Biochemist: The target is a high potential iron-sulfur protein from Rhodanobacteraceae, one of a family of small electron carriers. The binder is a nanobody, and numbering runs sequentially along each chain.

The target sequence is: MRASAAGLPHLSPTDPAAQALGYVEDTAQVDQAKYPNHKPSQDCSNCNFYRGAAGAPWGPCQLFPGKDVNAKGWCSAHATRK

The starting nanobody is: EVQLVESGGGVVQPGGSLRLSCAASGFTISNSYNYWYRQAAGIERELIASIDPDGPTLYVDSVKGRFTISRDNSENTMYLQMNSLRAEDTGLYYCASIVEIKSPGGGISEIYWGQGTLVTVSS

Folding the sequences together gives this model.
């Protein structure tokens, strides 16, 4: 199955799955008290589960099938790409 | 070899209960972030519950209070207890785990999925 050339619908921070994983569209907005392991250098663009093109502002994520996430966003399942 | 195998799906009446199991092999489930997703017909699979390595759990609002994620580390198995089932809970239920895999240049985290187990809630 192929994603359309226009991209997928944007994941909303109010989406139930987004709320469950603490997804925010900008990593600077993360609640540090709730997610003390979060680092400001972490965002979707450097996450192992992110599948967006380099430089694209939005792209797919394996944890949110059918949706594009903001490349500057973050969620609690972030794993730095090595 | 990393594997996740779901079981426990079936047909149940509204208001009924089911317990799903996700047996893990090739990694230690207590060292991983673990999830349950469900997929209704014609819709992408959606996260419904998670359990972190240190124990905290999260649920989407539609299942909160009715479903409980847990694990038994001695059996290397994760569970989803589903109570007060409704017709809208019908779907294919998948477990998933984020597992650290050793590779050249250091460890890398990968997501692994089970095959899915079907839950049908019908009167």
């Amino acid at each position: 199955m192929r994603a359309s050339a226009a991209g997928l619908p944007h994941l909303s921070p109010t989406d139930p799955a987004a709320q469950a994983l603490g997804y925010v569209e900008d990593t600077a907005q993360v609640d540090q008290a709730k997610y003390p392991n979060h680092k400001p250098s972490q965002d979707c663009s450097n996450c192992n589960f992110y599948r967006g093109a380099a430089g694209a502002p939005w792209g797919p994520c394996q944890l949110f099938p059918g949706k594009d996430v903001n490349a500057k966003g973050w969620c609690s399942a972030h794993a730095t790409r090595k | 070899e990393v594997q996740l195998v779901e079981s426990g799906g079936g047909v149940v009446q509204p208001g009924g209960s089911l317990r799903l199991s996700c047996a893990a092999s090739g990694f230690t489930i207590s060292n991983s972030y673990n999830y349950w997703y469900r997929q209704a017909a014609g819709i992408e699979r959606e996260l419904i519950a998670s359990i972190d390595p240190d124990g905290p759990t999260l649920y989407v609002d539609s299942v909160k209070g009715r479903f409980t994620i847990s694990r038994d580390n001695s059996e290397n198995t994760m569970y989803l207890q589903m109570n007060s089932l409704r017709a809208e809970d019908t779907g294919l239920y998948y477990c998933a785990s984020i597992v650290e895999i050793k590779s050249p240049g250091g460890g890398i985290s990968e997501i692994y999925w089970g095959q899915g187990t079907l839950v049908t809630v019908s009167s």

Where do they meet?

Structural biologist: At a largely nonpolar site. On the target's helical stretch, Pro16, Ala17, Ala20 and Leu21 meet the binder's Tyr35, Leu47, Leu58 and Val60. In the target's loops, Asn48, Phe49, Gln62 and Leu63 face CDR3, while Leu63, Pro65 and Gly66 meet the framework. All structures and effects here come from a computed assessment of the interface, not from measurement.

Biochemist: The first trial is I98W+E110L+I111W, in CDR3. Both isoleucines rest on target Phe49, Ile111 also meets target Gln62 and Leu63, and Glu110 grazes target Asn48 and Phe49. Is this harmful or helpful?

Structural biologist: Very harmful, by the prediction. The variant has no reliable placement, so its contacts are unknown. Two tryptophans may be too bulky around target Phe49. The starting design remains our reference, the best so far, on which each trial builds.

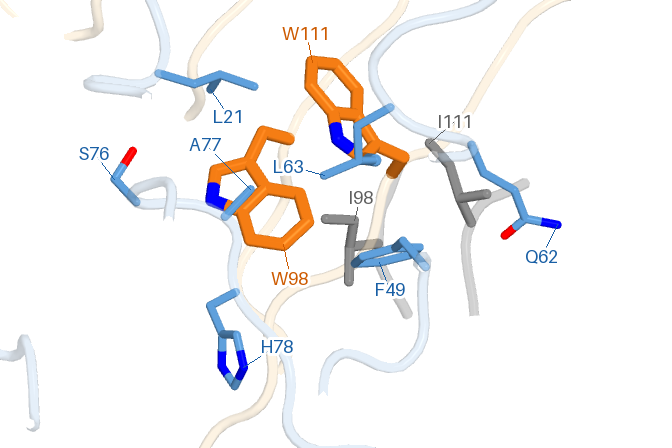
I111W and I98W near target Phe49, Gln62 and Leu63, with old side chains gray, new ones orange and target residues blue. The close-ups each come from a single predicted structure, whose polar contacts are dashed; the text follows the consensus of the predictions, so the two can differ.

Biochemist: S109M+E110L+I111Y changes two of those positions again, plus binder Ser109, whose backbone hydrogen-bonds to target Asn48. Is it likely to hurt the interaction?

Structural biologist: Yes, it likely does, and the binding geometry is uncertain. An aromatic ring at binder position 111 may fit poorly, though any of the edits could be responsible.

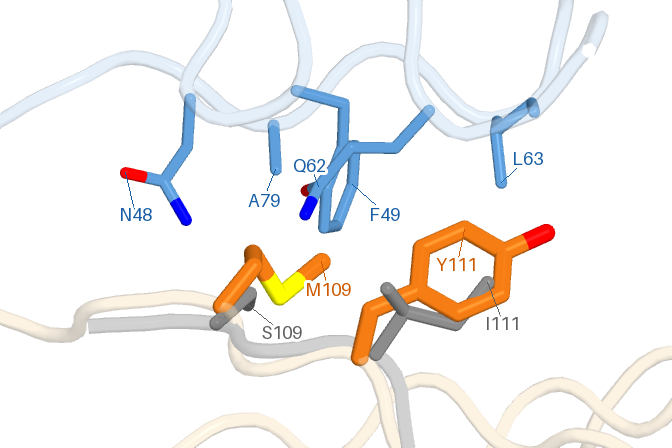
I111Y and S109M, overlaid on the reference pose, near target Asn48, Phe49 and Gln62.

Biochemist: G107Q+S109Q+E110W replaces binder Gly107, which brushes target Lys82, and the same two residues beside target Asn48. Does it make a better binder?

Structural biologist: No, a worse one is predicted, with no dependable arrangement. Losing glycine's flexibility or adding a bulky tryptophan could disturb the loop.

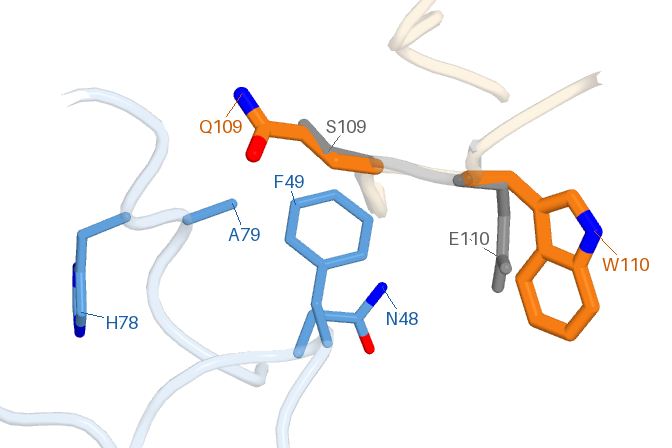
S109Q and E110W, overlaid on the reference pose, near target Asn48, Phe49 and Ala79.

Biochemist: I98T+I108L+E110A alters binder Ile98, on target Phe49, along with binder Ile108 and Glu110, which skim target Asn48. Does it undermine what the reference does well?

Structural biologist: Yes, it is expected to. The nanobody cannot be placed with confidence. Threonine may be too small and polar for the target's phenyl ring, but its effect isn't isolated.

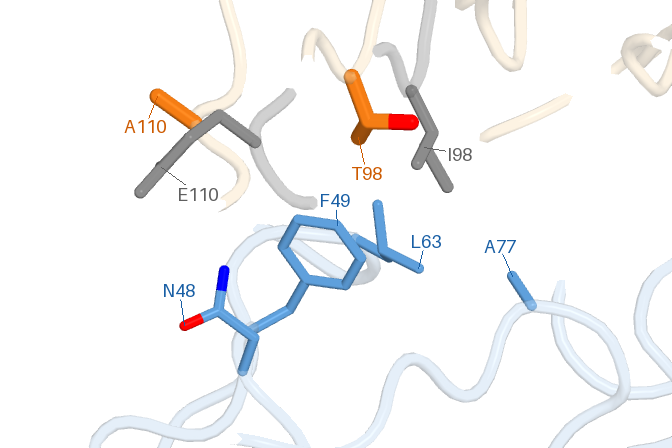
I98T and E110A beside target Asn48, Phe49 and Leu63.

Biochemist: Could S109E alone, at the serine that bonds to target Asn48, give a tighter hold?

Structural biologist: No, the modelled hold stays similar. Binder Glu109 keeps the bond, probably because it uses the backbone, and binder Tyr37 gains contact with target Pro65. The edit isn't carried forward.

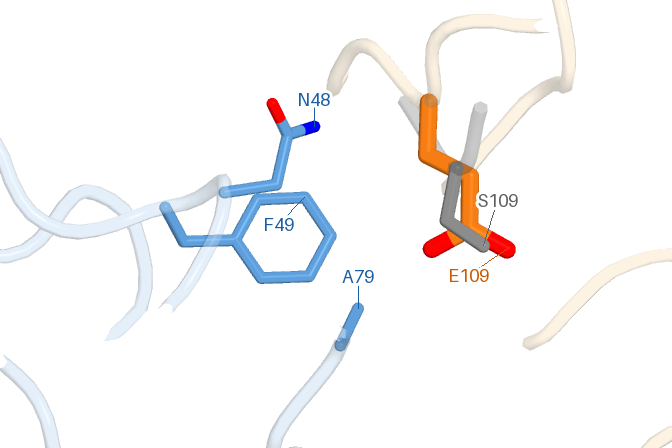
S109E beside target Asn48, Phe49 and Ala79.

Biochemist: In S32A+S109R+I111L, Ser32 of CDR1 has no lasting contact, Ser109 bonds to target Asn48, and Ile111 lies against target Phe49, Gln62 and Leu63. Harmful or helpful?

Structural biologist: Helpful, the prediction suggests, and this becomes the reference. Binder Arg109 keeps the backbone bond and reaches target Ala79, Leu111 retains isoleucine's partners, and Ala32 stays out of contact. The added packing or leucine's different branching may help, but I can't separate them.

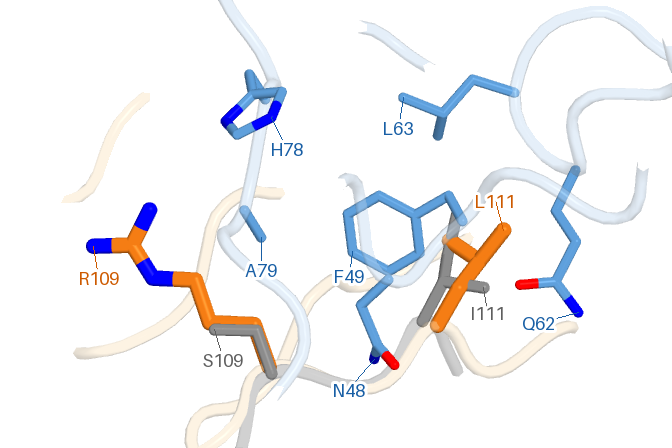
I111L and S109R among target Asn48, Phe49, Leu63 and Ala79.

Biochemist: Binder Ile98 now touches both Phe49 and Leu63 of the target. Is I98N likely to hurt?

Structural biologist: Yes, it likely hurts badly, leaving no trustworthy pose. Since this is a single edit, I infer that a polar amide is a poor substitute for isoleucine against those hydrophobic side chains.

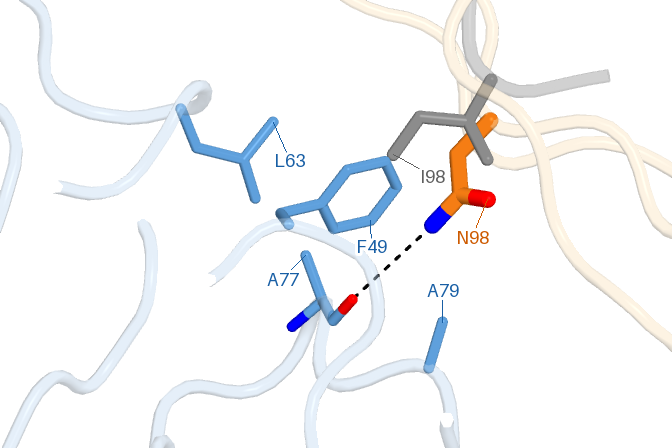
I98N beside target Phe49, Leu63 and Ala77.

Biochemist: I98W+G105E+R109W replaces that isoleucine, binder Gly105, which grazes target Lys82, and binder Arg109, on target Asn48 and Ala79. Is the result a better binder?

Structural biologist: No, a far worse one in the prediction, and its contacts are unresolved. Both variants with Trp98 fare very poorly, which suggests crowding, although each carries other edits.

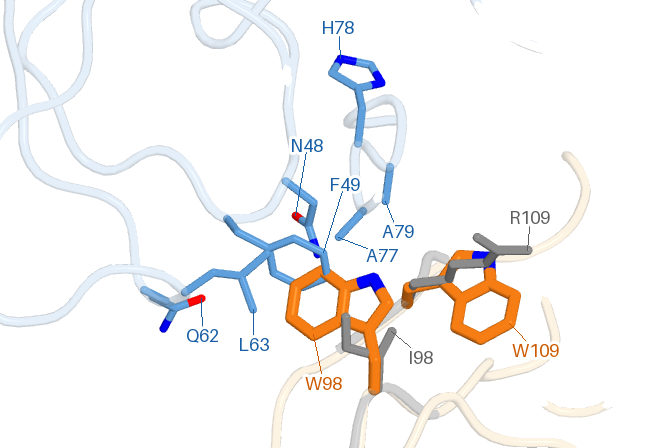
I98W and R109W, overlaid on the reference pose, near target Phe49, Leu63 and Ala79.

Biochemist: I98V trims one carbon from the side chain touching target Phe49 and Leu63. Does that undermine the reference?

Structural biologist: Yes, the computed loss is large. Binder Val98 still meets target Phe49 but loses Leu63, and the nanobody shifts position. Being hydrophobic seems insufficient here; isoleucine's reach and shape probably matter too.

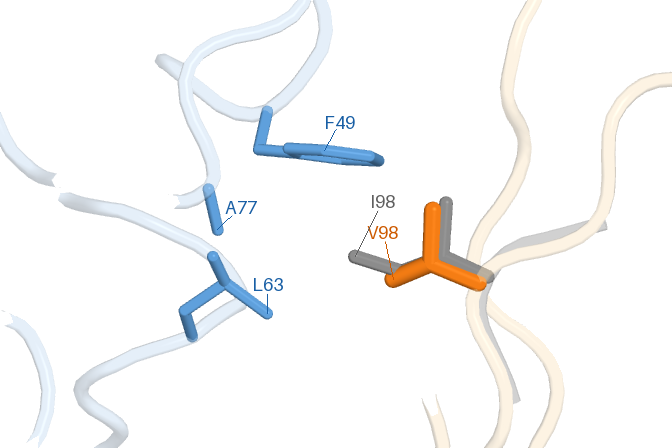
I98V beside target Phe49, Leu63 and Ala77.

Biochemist: In P53T+G107Y+I108V, Pro53 of CDR2 has no stable contact, while binder Gly107 brushes target Lys82 and Ile108 leans on it. Could these tighten the hold?

Structural biologist: No, a looser hold is predicted. Binder Val108 still meets target Lys82, and neither Thr53 nor Tyr107 finds a steady partner. The contacts don't explain the decline.

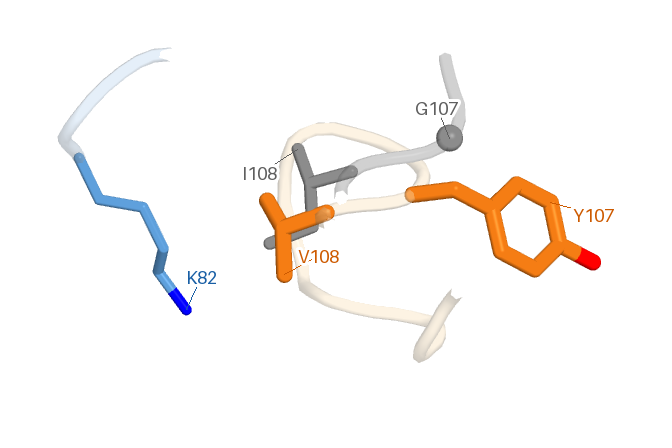
I108V and G107Y near target Lys82, with the old binder overlaid on the new pose.

Biochemist: Y35E+G107L+L111F changes that glycine, CDR1's Tyr35 on target Leu21, and binder Leu111 on target Phe49, Gln62 and Leu63. Is it harmful or helpful?

Structural biologist: Strongly harmful, as modelled, with no clear placement. A charge beside target Leu21 could be costly, as could a rigid ring at binder position 111.

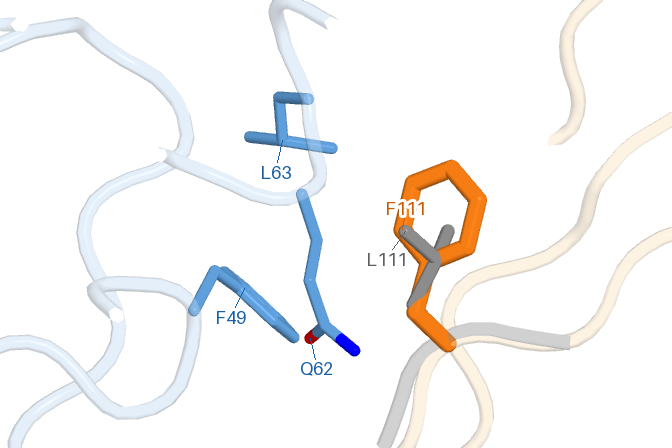
L111F, overlaid on the reference pose, beside target Phe49, Gln62 and Leu63.

Biochemist: G107W+R109K+L111Y alters the glycine near target Lys82, the arginine on Asn48 and Ala79, and the leucine on the Phe49 patch. Would you expect it to hurt?

Structural biologist: Yes, I'd expect it to hurt greatly. No convincing pose emerges. Every variant with an aromatic residue at binder position 111 loses ground, suggesting limited room, though that change never comes alone.

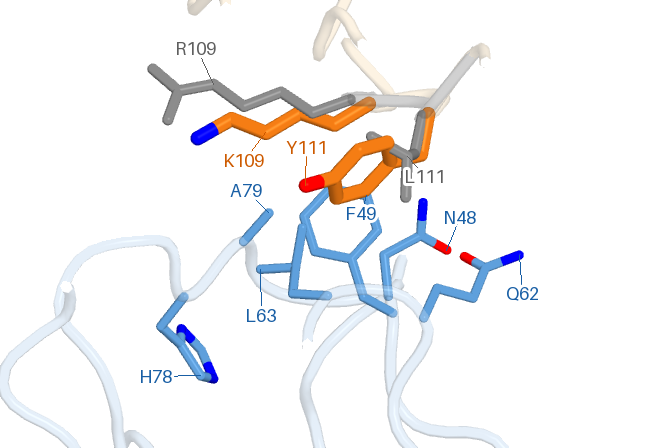
L111Y and R109K, overlaid on the reference pose, near target Asn48, Phe49 and Leu63.

Biochemist: I98V+G105D+I108L shortens the isoleucine on target Phe49 and Leu63, and changes binder Gly105 and Ile108, both near target Lys82. Does it improve the binder?

Structural biologist: No, it is predicted to be worse. Binder Val98 again lacks target Leu63, while Asp105 only grazes target Lys82 and Leu108 rests against it. The loss is milder than with I98V alone, for reasons the contacts don't reveal.

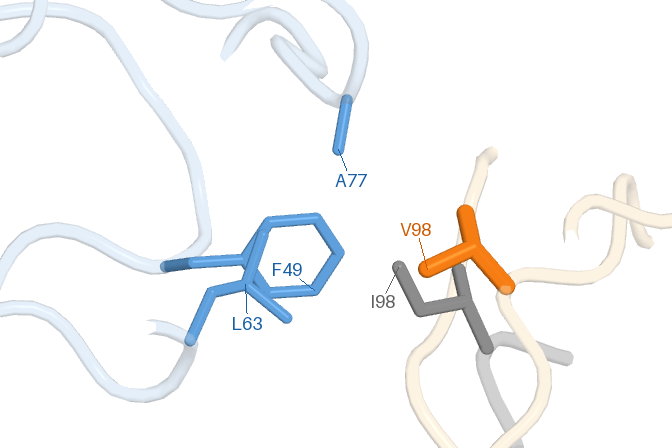
I98V with target Phe49, Leu63 and Ala77.

Biochemist: L58I+G107Y+R109E involves CDR2's Leu58 on target Ala20, binder Gly107 near target Lys82, and binder Arg109 on target Asn48 and Ala79. Does it undermine the reference?

Structural biologist: No, it keeps pace in the prediction, and the reference stands. Binder Ile58 and Glu109 retain those partners, and Tyr107 gains a backbone hydrogen bond to target Lys82. The tolerated reversal suggests that charge matters little at position 109, unless the edits offset each other.

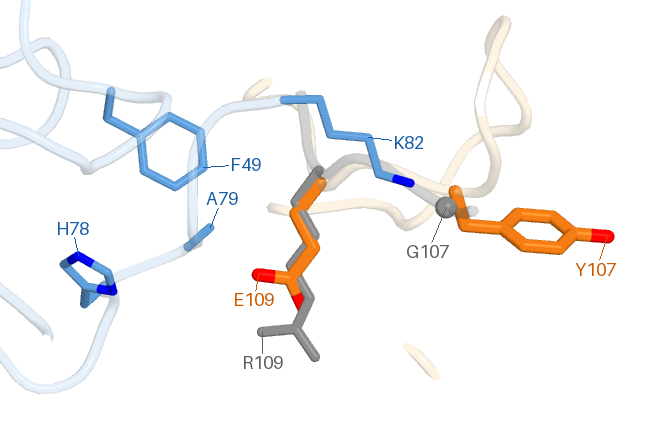
R109E and G107Y near target Phe49, Ala79 and Lys82.

Biochemist: Y33K+R109E+E110D pairs that reversal with edits at CDR1's Tyr33, which has no steady partner, and binder Glu110, which skims target Asn48 and Phe49. Could it give a tighter hold?

Structural biologist: Yes, a tighter hold is predicted, making this the reference. Binder Lys33 hydrogen-bonds to the backbone of target Ser76. Binder Glu109 and Asp110 keep their predecessors' contacts, while Leu111 loses target Leu63. Lysine's flexible chain and amine suit a backbone carbonyl, so that bond plausibly contributes, but no trial isolates it.

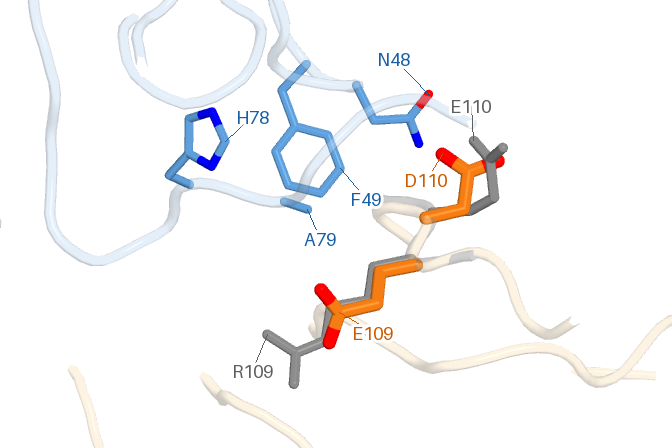
R109E and E110D beside target Asn48, Phe49 and Ala79.

Biochemist: Binder Leu58 sits against target Ala20. Is L58A harmful or helpful?

Structural biologist: Very helpful, according to the prediction, and it is kept. Binder Ala58 still touches target Ala20, and binder Tyr35 gains contact with target Leu63. A smaller side chain may let the surfaces settle closer, which would fit the lack of gain in the variant with equally bulky isoleucine.

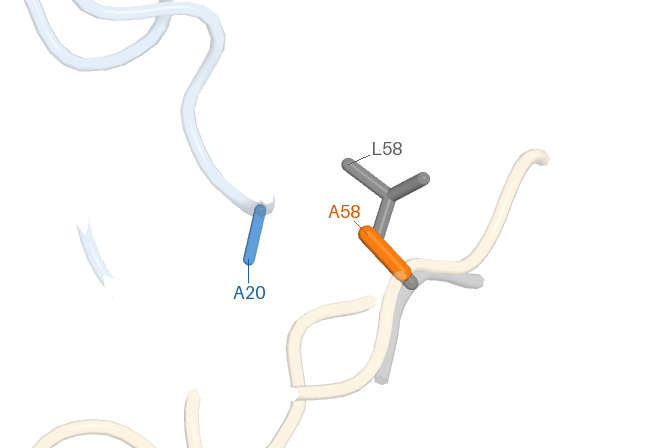
L58A beside target Ala20.

Biochemist: Which design is best overall?

Structural biologist: The one carrying S32A+Y33K+L58A+S109E+E110D+I111L relative to the start. It is predicted to bind far better, with a confidently modelled interface.

Its sequence is: EVQLVESGGGVVQPGGSLRLSCAASGFTISNAKNYWYRQAAGIERELIASIDPDGPTAYVDSVKGRFTISRDNSENTMYLQMNSLRAEDTGLYYCASIVEIKSPGGGIEDLYWGQGTLVTVSS

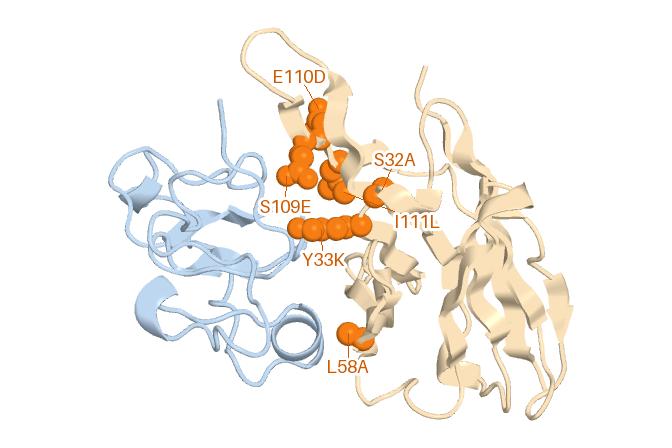
The final complex, with the target pale blue, the binder pale orange and side chains that differ from the start as orange spheres.

Biochemist: What does this target want from a binder?

Structural biologist: The predictions favor branched aliphatic side chains against target Phe49: isoleucine at binder position 98, and leucine or isoleucine at 111. Opposite target Ala20 they favor a small residue, with binder Ala58 the clearest single gain. Binder Lys33 may add a useful bond to target Ser76. Position 109 bonds to target Asn48 through its backbone and accepts long side chains of either charge.

Around these, the best design keeps binder Tyr35, Leu47 and Val60 on the target's nonpolar helical patch, Tyr37 bonded to the backbone of target Leu63, Glu44 on target Pro65 and Gly66, and Ile108 on target Lys82, though none is varied alone.

The predictions argue against shorter or polar residues at binder position 98. Less certainly, since those edits come in groups, they also disfavor aromatic rings at 98 or 111 and a negative charge at 35.